An arginine on a helix stands out at this site on a GIY-YIG nuclease family protein from a Candidatus Saccharibacteria bacterium, offering a positive tip and a long stem to pack against. Every structure here, and every gain or loss in binding, is a computational estimate rather than a measurement.

Target: MALSTKTNLGNHQFTGPHRDASSLPALSGVYIITRLVNNQHEIIDVGESSNIAQRIPSHDRMNQWERVANDGFHVWTLLANATQRMLIEQAHRLAYNPVCGER

Starting antibody Fv: VH: QVQLVQSGSEVKKPGASVTVSCKASGYTFTNYFIHWVRQAPGQGLEWIGWIFPRDGNTNYGQKFEDRVSMTRETSISTAYMELRSLRSDDTAVYYCLTEDLQSDKEDNYWGQGTLVTVSS VL: DIQMTQSPSTLSASVGDRVTITCRASQTVKFYLAWYQQKPGKAPNILIYKASNLMNGVPARFSGGGSGTEFTLTISGLQPDDFATYYCQQSSGKSWTFGQGTKVEIK

Folding the sequences together gives this model.
Amino acid sequence: MALSTKTNLGNHQFTGPHRDASSLPALSGVYIITRLVNNQHEIIDVGESSNIAQRIPSHDRMNQWERVANDGFHVWTLLANATQRMLIEQAHRLAYNPVCGER
Amino acid sequence: QVQLVQSGSEVKKPGASVTVSCKASGYTFTNYFIHWVRQAPGQGLEWIGWIFPRDGNTNYGQKFEDRVSMTRETSISTAYMELRSLRSDDTAVYYCLTEDLQSDKEDNYWGQGTLVTVSS
Amino acid sequence: DIQMTQSPSTLSASVGDRVTITCRASQTVKFYLAWYQQKPGKAPNILIYKASNLMNGVPARFSGGGSGTEFTLTISGLQPDDFATYYCQQSSGKSWTFGQGTKVEIK
């Protein structure tokens, strides 16, 4: 059984990639959505939630992720409390200006 | 202000090709999908396909796959749709429209439409 | 391809009436369903996104419902400005599909 990897996405180490909802934590944190471009992950969305496992399967932008990431999207997670998840999400959105989601 | 300005009307014979252009302004061209939709006189809306200007990737409706090509020129914020092997039932108003990926809403902005008439 | 079927094709109604338009998808589109209004000679305008959410500036007499494969657009208290053609549209995957449209006419 392969273990989830940890990878730096910005200034923080994220867990992933999560290819399906069953491996997502039902916990508070930040999620990053990526697509592969020339075998490199490009960040296409960033968000935060009090429950990532609940948020992702019902996400209102998932249809956009599927179109932008033609070969499939990848989910990365970082556990964080309420204050931290909002700050980390904002910092990544500013730094990477992902194509999906609010500016 | 988001604005899409399309090229002028065209009259074509069966078997010819047409290219409709769509010049965008008021937003970052590479951040929005461009969709193409047509409407034959007295008929409903028909989705043709989309292009993502950032990478040029496209997706076409099955009806159009063999005859349509969508391209863009990012330096002038312009999308193009070419429809080949025209038939009389391709007579329609052709619209480009944006899909805003930066909003939870499915906001879209439509061009003014381009009438393409195919007559023998 | 996901097929979108609207009913009825044409609807005759009077000012003040409550009208309901139905849209059925051939497979689940979850909540990725929009409603558009189109008047003659104009581009369509989106009224409702994600099944039930009104776009800014859309009058409260419009409402949307449903999920999965069955959706409704309801106009409570029809106004003269509402005589138009309405389309549903799914965006659940890589392709879009429009319904065939419903023309709402004055009775």
């Amino acid at each position: 059984m392969a273990l989830s990897t940890k990878t730096n996405l910005g200034n923080h180490q994220f867990t992933g990639p999560h290819r399906d909802a069953s491996s997502l934590p039902a916990l508070s944190g930040v999620y990053i959505i990526t697509r592969l471009v020339n075998n490199q992950h490009e960040i296409i969305d960033v968000g935060e939630s009090s429950n990532i496992a609940q948020r992702i399967p019902s996400h209102d932008r998932m249809n956009q992720w599927e179109r932008v990431a033609n070969d499939g999207f990848h989910v990365w997670t970082l556990l964080a409390n309420a204050t931290q998840r909002m700050l980390i999400e904002q910092a990544h959105r500013l730094a990477y200006n992902p194509v999906c989601g609010e500016r | 202000q988001v604005q899409l300005v399309q090229s002028g009307s065209e009259v074509k014979k069966p078997g010819a090709s047409v290219t409709v252009s769509c010049k965008a302004s008021g937003y970052t061209f590479t951040n929005y999908f461009i969709h193409w939709v047509r409407q034959a006189p007295g008929q409903g809306l028909e989705w043709i396909g989309w292009i993502f200007p950032r990478d040029g990737n496209t997706n076409y409706g099955q009806k159009f796959e063999d005859r349509v090509s969508m391209t863009r020129e990012t330096s002038i914020s312009t999308a193009y749709m070419e429809l080949r092997s025209l038939r009389s039932d391709d007579t329609a108003v052709y619209y480009c429209l944006t899909e805003d990926l930066q909003s939870d809403k499915e906001d879209n902005y439509w061009g003014q439409g381009t009438l393409v008439t195919v007559s023998s | 391809d996901i097929q979108m079927t609207q009913s009825p094709s044409t609807l005759s109604a009077s000012v003040g009436d409550r009208v309901t338009i139905t849209c059925r998808a051939s497979q689940t589109v979850k909540f990725y369903l929009a409603w558009y209004q189109q008047k003659p000679g104009k581009a369509p305008n989106i009224l409702i996104y994600k099944a039930s959410n009104l776009m800014n500036g859309v009058p409260a007499r419009f409402s949307g419902g449903g999920s999965g494969t069955e959706f409704t657009l309801t106009i409570s208290g029809l106004q003269p400005d509402d005589f138009a053609t309405y389309y549903c549209q799914q965006s659940s995957g890589k392709s879009w599909t429009f319904g065939q449209g419903t023309k709402v006419e004055i009775k």

H: and L: mark the binder's heavy and light chains, each numbered sequentially. Unprefixed residues, such as that arginine, R67, are the target's. The starting design is the first lead.

Q: Do H:L101P, H:D104N and L:Y32K make the antibody bind better?

A: No, predicted binding is far worse, and the starting design stays. H:L101 in CDR-H3 packs against Q64 and V99 and pairs its backbone with G101. H:D104 forms a salt bridge with R61, while L:Y32 contacts H59 and N63. The variant has no reliable pose, so any explanation is inference, but proline lacks a backbone NH and could disrupt the G101 pairing.

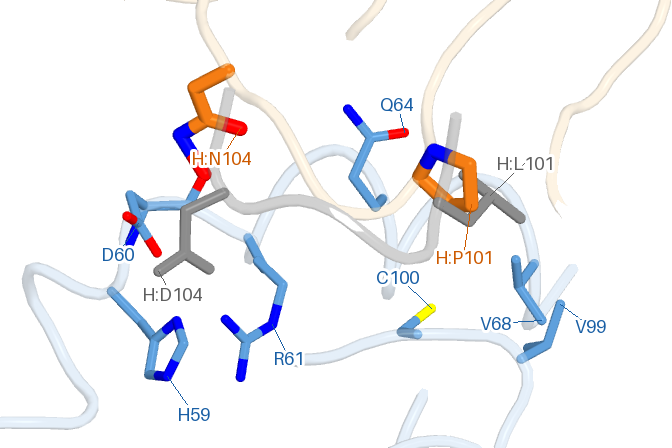
H:L101P and H:D104N near R61, Q64 and V99, with old side chains gray, new ones orange and target residues blue. In every panel, a dashed line is a polar contact in that particular model; the discussion ignores those that don't recur across predictions.

Q: Can L:F31Y, L:S91P and L:S92G raise binding?

A: They lower it in the prediction, and are dropped. In the current lead, L:F31 rests on D60, L:S92 grazes N63 and E66, and L:S91 hydrogen-bonds to N63 and R67. The variant cannot be placed with confidence. Proline beside a flexible glycine may reshape this stretch of CDR-L3.

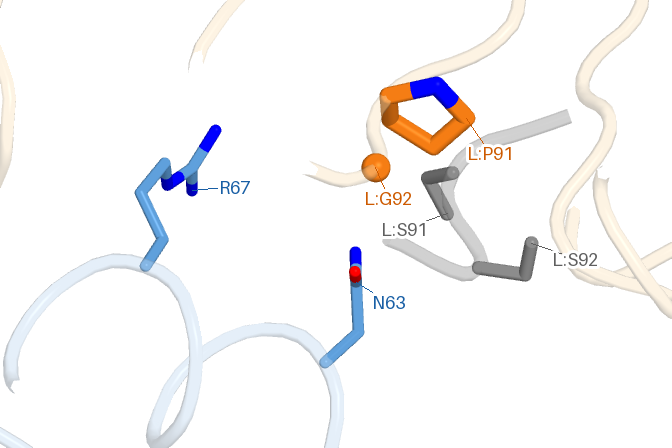
L:S91P and L:S92G beside N63 and R67.

Q: What is the binding verdict on H:F33L with L:Y32F?

A: Favorable: predicted binding is stronger, and this becomes the current lead. The smaller H:L33 keeps R67 but lets go of V68, which H:L101 picks up. Without a hydroxyl, L:F32 loses the bond to H59's backbone and packs on D60 as well as N63. H:E99 and H:D100 gain hydrogen bonds to Q64, though L:K94 loses one to N70. Trimming these side chains may let CDR-H3 settle against the helix.

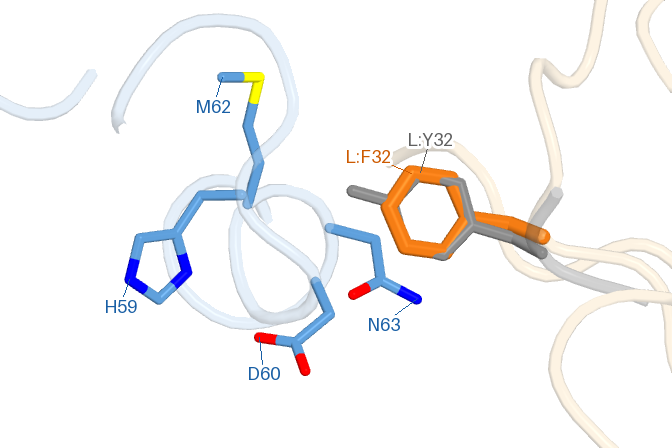
L:Y32F among H59, D60, M62 and N63.

Q: What is the outcome of H:F52W, H:D100H and H:L101M?

A: A large predicted reduction, so none is kept. In the current lead, H:F52 and H:L101 both pack on V99, and H:D100's backbone bonds to Q64. No dependable pose emerges for the variant. Larger rings and a longer side chain might crowd this patch.

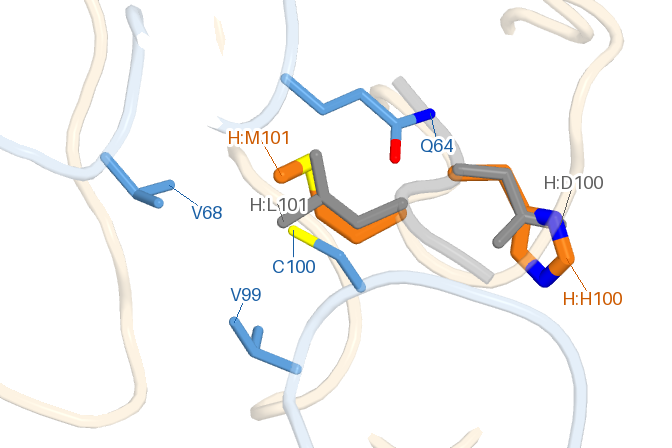
H:L101M and H:D100H near Q64, V68, V99 and C100.

Q: Do H:D55E, L:F32L and L:S91T undermine what the current lead does well?

A: Yes, severely in the prediction, and they are discarded. Each looks conservative, but each alters a working contact: H:D55's salt bridge with R35, L:F32's packing on D60 and N63, and L:S91's bonds to N63 and R67. With no trustworthy pose, the culprit is unknown. Similar chemistry need not mean similar reach or shape.

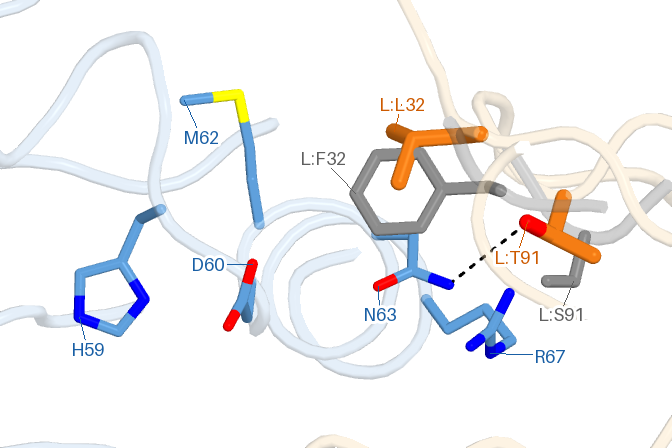
L:S91T and L:F32L near D60, N63 and R67.

Q: Does the antibody bind better with H:N31G, L:F32N and L:S91L?

A: No, it is predicted to bind worse, and the current lead stands. H:G31 loses a faint touch on R103. L:N32 keeps N63 but no longer covers D60, and L:F31 leaves D60 too. L:L91 preserves the backbone bonds but has no hydroxyl for N63. New heavy-chain packing on V68 and R35 apparently cannot compensate.

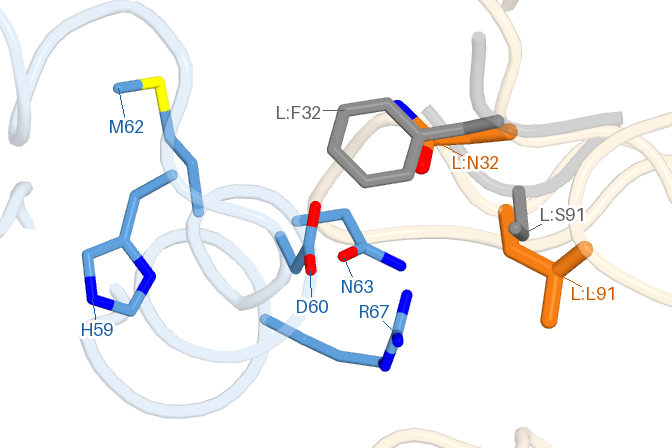
L:S91L and L:F32N beside D60, N63 and R67.

Q: Do H:N31D, H:Q102H and H:D104T raise binding?

A: They do in the prediction, and all carry forward. H:D31 turns a glancing contact with R103 into a salt bridge. H:H102 trades glutamine's hydrogen bonds to P98 and R103 for bonds to the V99 and G101 backbone, packing along that loop. H:D104 sits near the acidic D60 and E102, so neutral threonine probably relieves repulsion. The credit cannot be divided among them.

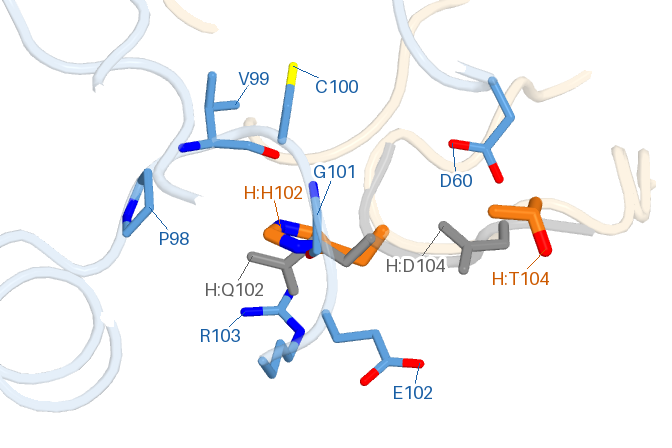
H:Q102H and H:D104T with D60 and the loop from P98 to R103.

Q: What is the verdict on H:L101Q, L:S91V and L:G93P?

A: Unfavorable: computed binding is much weaker, and they are set aside. In the current lead, H:L101 packs on Q64 and V68, while the backbones of L:S91 and L:G93 bond to R67. The variant's pose is too uncertain to read. Glutamine may be too polar beside V68, and proline may forbid the shape glycine adopts.

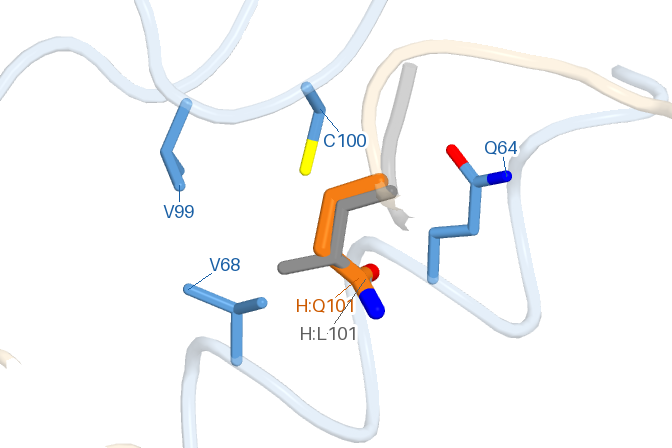
H:L101Q near Q64, V68, V99 and C100.

Q: What is the binding outcome of H:R54W with H:D100N?

A: A predicted improvement, giving a new lead. H:R54 in CDR-H2 has by now lost its starting salt bridge with E42 and only packs on V99, a job that plausibly suits tryptophan better. H:N100 keeps the backbone bond to Q64. Elsewhere, H:H102 reaches C100, and L:K94 bonds to the E66 and A69 backbone. The mutated positions keep their partners, so the contacts explain this only partly.

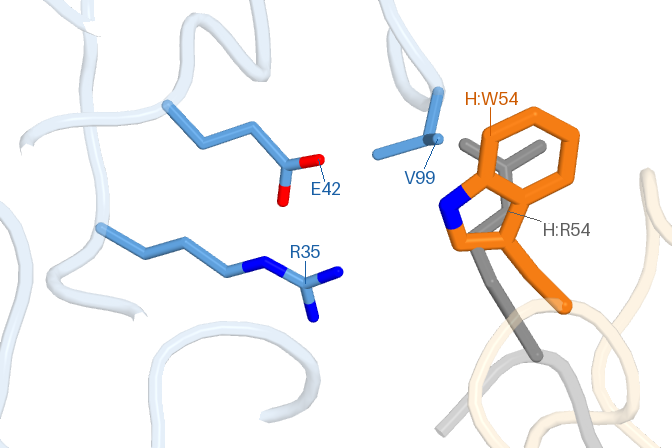
H:R54W near R35, E42 and V99.

Q: Do H:D55G and H:N57G undercut the current lead?

A: Yes, predicted binding falls sharply, and both are rejected. H:D55 forms the salt bridge with R35, and H:N57 brushes R35 and N70. Neither glycine holds a steady contact. Losing the charge pair is a likely cause, though a floppier CDR-H2 could contribute.

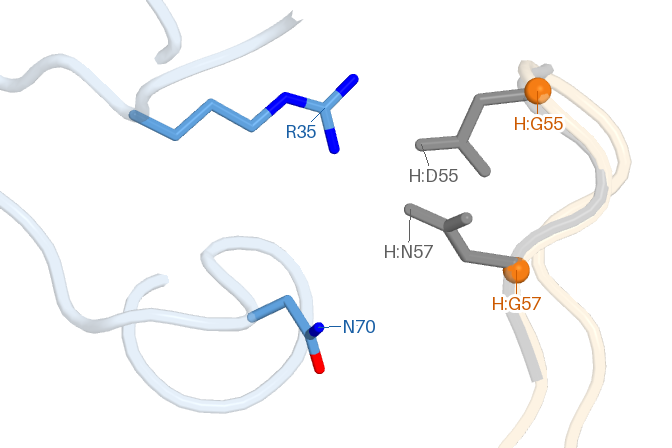
H:D55G and H:N57G near R35 and N70.

Q: Do H:H102Q and H:D107A make for better binding?

A: No, modelled binding is worse, so the current lead remains. The restored glutamine packs only on R103, giving up histidine's hold on V99, C100 and G101. Position H:107 makes no lasting contact either way, which points toward the histidine, although an indirect effect of the alanine is possible.

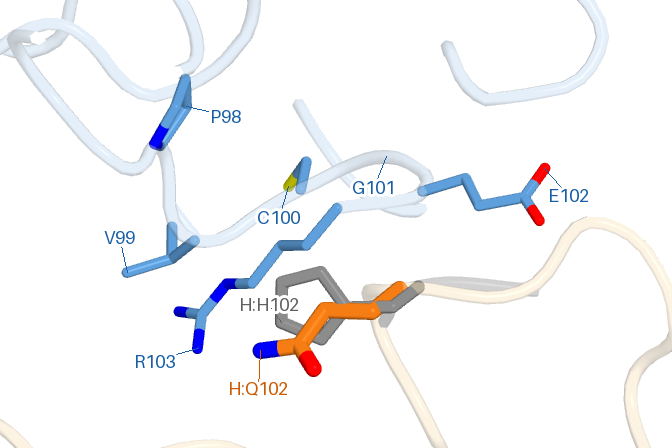
H:H102Q beside V99, C100, G101 and R103.

Q: Can H:E106D, L:K94S and L:S95R raise binding?

A: They can, according to the prediction, and the variant becomes the current lead. L:K94 bonds to backbone at E66, A69 and N70. The shorter L:S94 instead packs on N70 and hydrogen-bonds to D71 through both backbone and side chain. H:N59 gains a bond to N70, and H:S103 to Q64. Neither H:D106 nor L:R95 engages the target steadily, so serine is the likeliest contributor, though it is not tested alone.

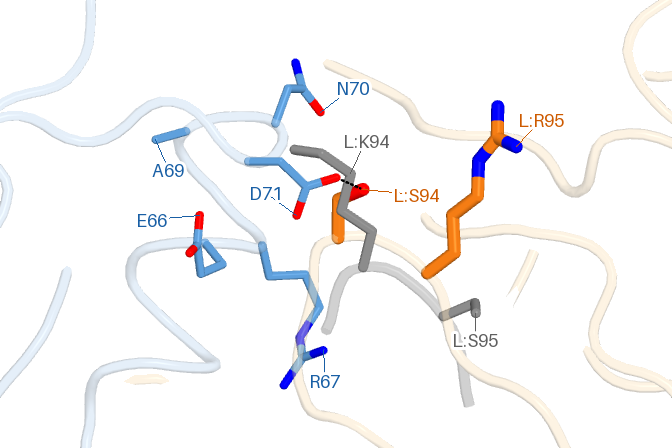
L:K94S and L:S95R near E66, N70 and D71.

Q: What is the binding verdict on H:H102R, L:M55I and L:S94K?

A: Unfavorable: predicted binding weakens, and none is adopted. H:R102 still packs on V99 and R103, but swaps the V99 and G101 backbone bonds for one to P98 and brings positive charge near R93 and R103. L:K94 recovers its old bonds at the cost of D71, and H:N59 loses N70. Position L:55 has no stable contact before or after.

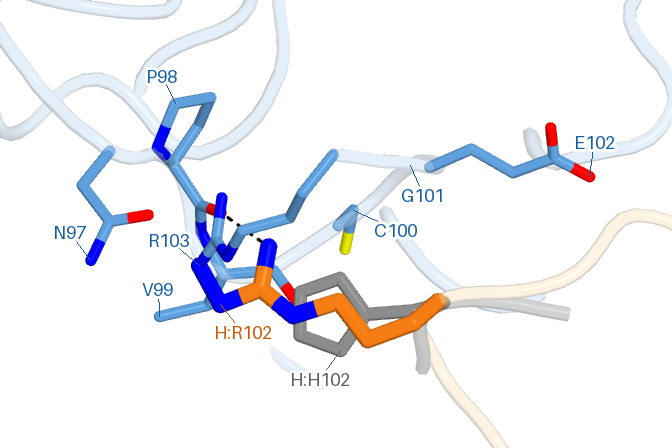
H:H102R beside P98, V99, G101 and R103.

Q: What is the outcome of H:H102R with L:K30L?

A: A large predicted reduction, leaving the current lead in place. Lysine and leucine at L:30 alike only skim P57 and M62. H:R102 bonds to the P98 and G101 backbone but again lies near R93 and R103, and contacts with N70 and D71 erode. Repulsion fits both arginine variants, though it does not explain why this one falls further.

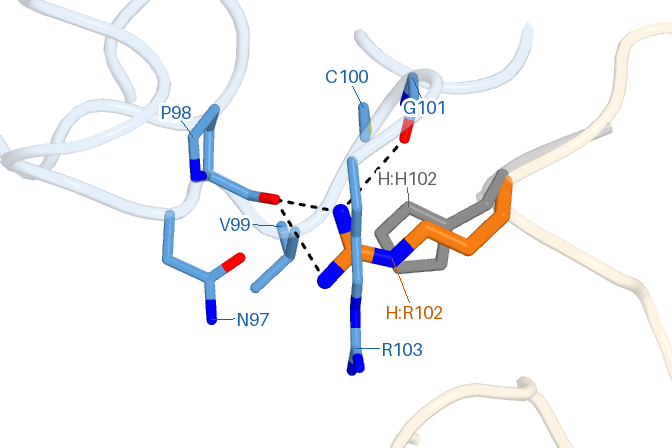
H:H102R near P98, C100, G101 and R103.

Q: Do H:W50L and L:S91R undermine the current lead?

A: Yes, computed binding declines, and they are not kept. H:L50 still packs on R67, but offers less surface than tryptophan. L:R91 retains the backbone bonds to N63 and R67 while losing serine's side-chain bond to N63. Contacts with Q64, V99 and C100 also slip, suggesting a wider shift.

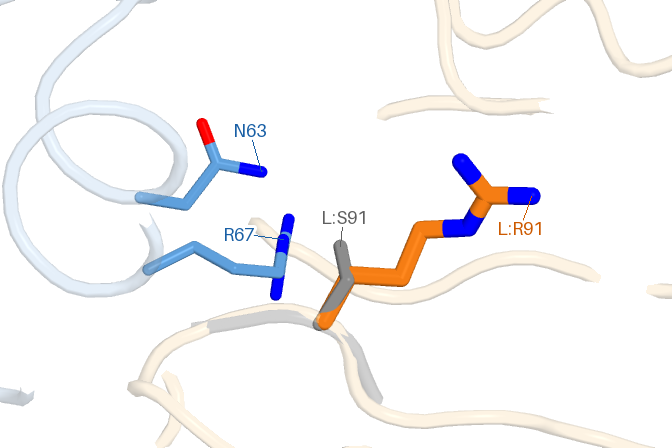
L:S91R beside N63 and R67.

The best design overall is the lead established by H:E106D, L:K94S and L:S95R. It has a confidently modelled interface and is predicted to bind far better than the start.

Final design: VH: QVQLVQSGSEVKKPGASVTVSCKASGYTFTDYLIHWVRQAPGQGLEWIGWIFPWDGNTNYGQKFEDRVSMTRETSISTAYMELRSLRSDDTAVYYCLTENLHSTKDDNYWGQGTLVTVSS VL: DIQMTQSPSTLSASVGDRVTITCRASQTVKFFLAWYQQKPGKAPNILIYKASNLMNGVPARFSGGGSGTEFTLTISGLQPDDFATYYCQQSSGSRWTFGQGTKVEIK

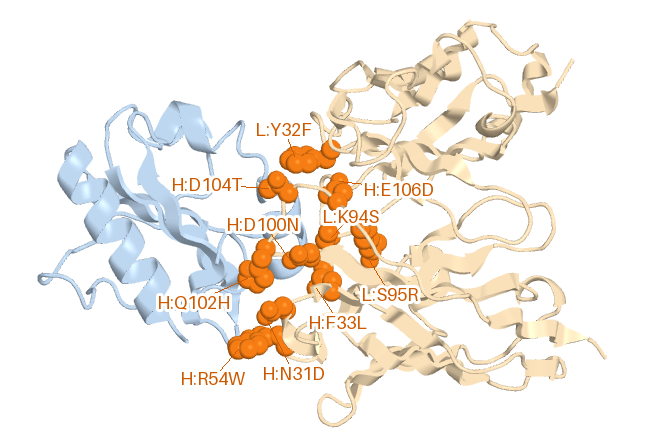
The final complex, with the target pale blue, the binder pale orange and side chains that differ from the start as orange spheres.

The predictions favor surrounding R67 with nonpolar side chains at H:L33 and H:W50, an acid at H:E99, and backbone hydrogen bonds from L:S91 and L:G93. Serine suits L:91, where it also bonds to N63. The aromatic L:F31 and L:F32 cover D60, and the small, polar L:S94 fits N70 and D71.

Along the loop from V99 to R103, they favor aromatic H:F52 and H:W54 against V99, leucine at H:101 spanning Q64, V68 and C100, and histidine at H:102 bonding to the backbone. Aspartates at H:31 and H:55 answer R103 and R35, while neutral H:T104 sits against D60.

They disfavor arginine at H:102, an acid at H:104, nonaromatic residues at L:32, glycines at H:55 and H:57, and the replacements tried for H:L101 and L:S91, prolines included. Because mutations always come in groups, each preference is an inference from those combinations.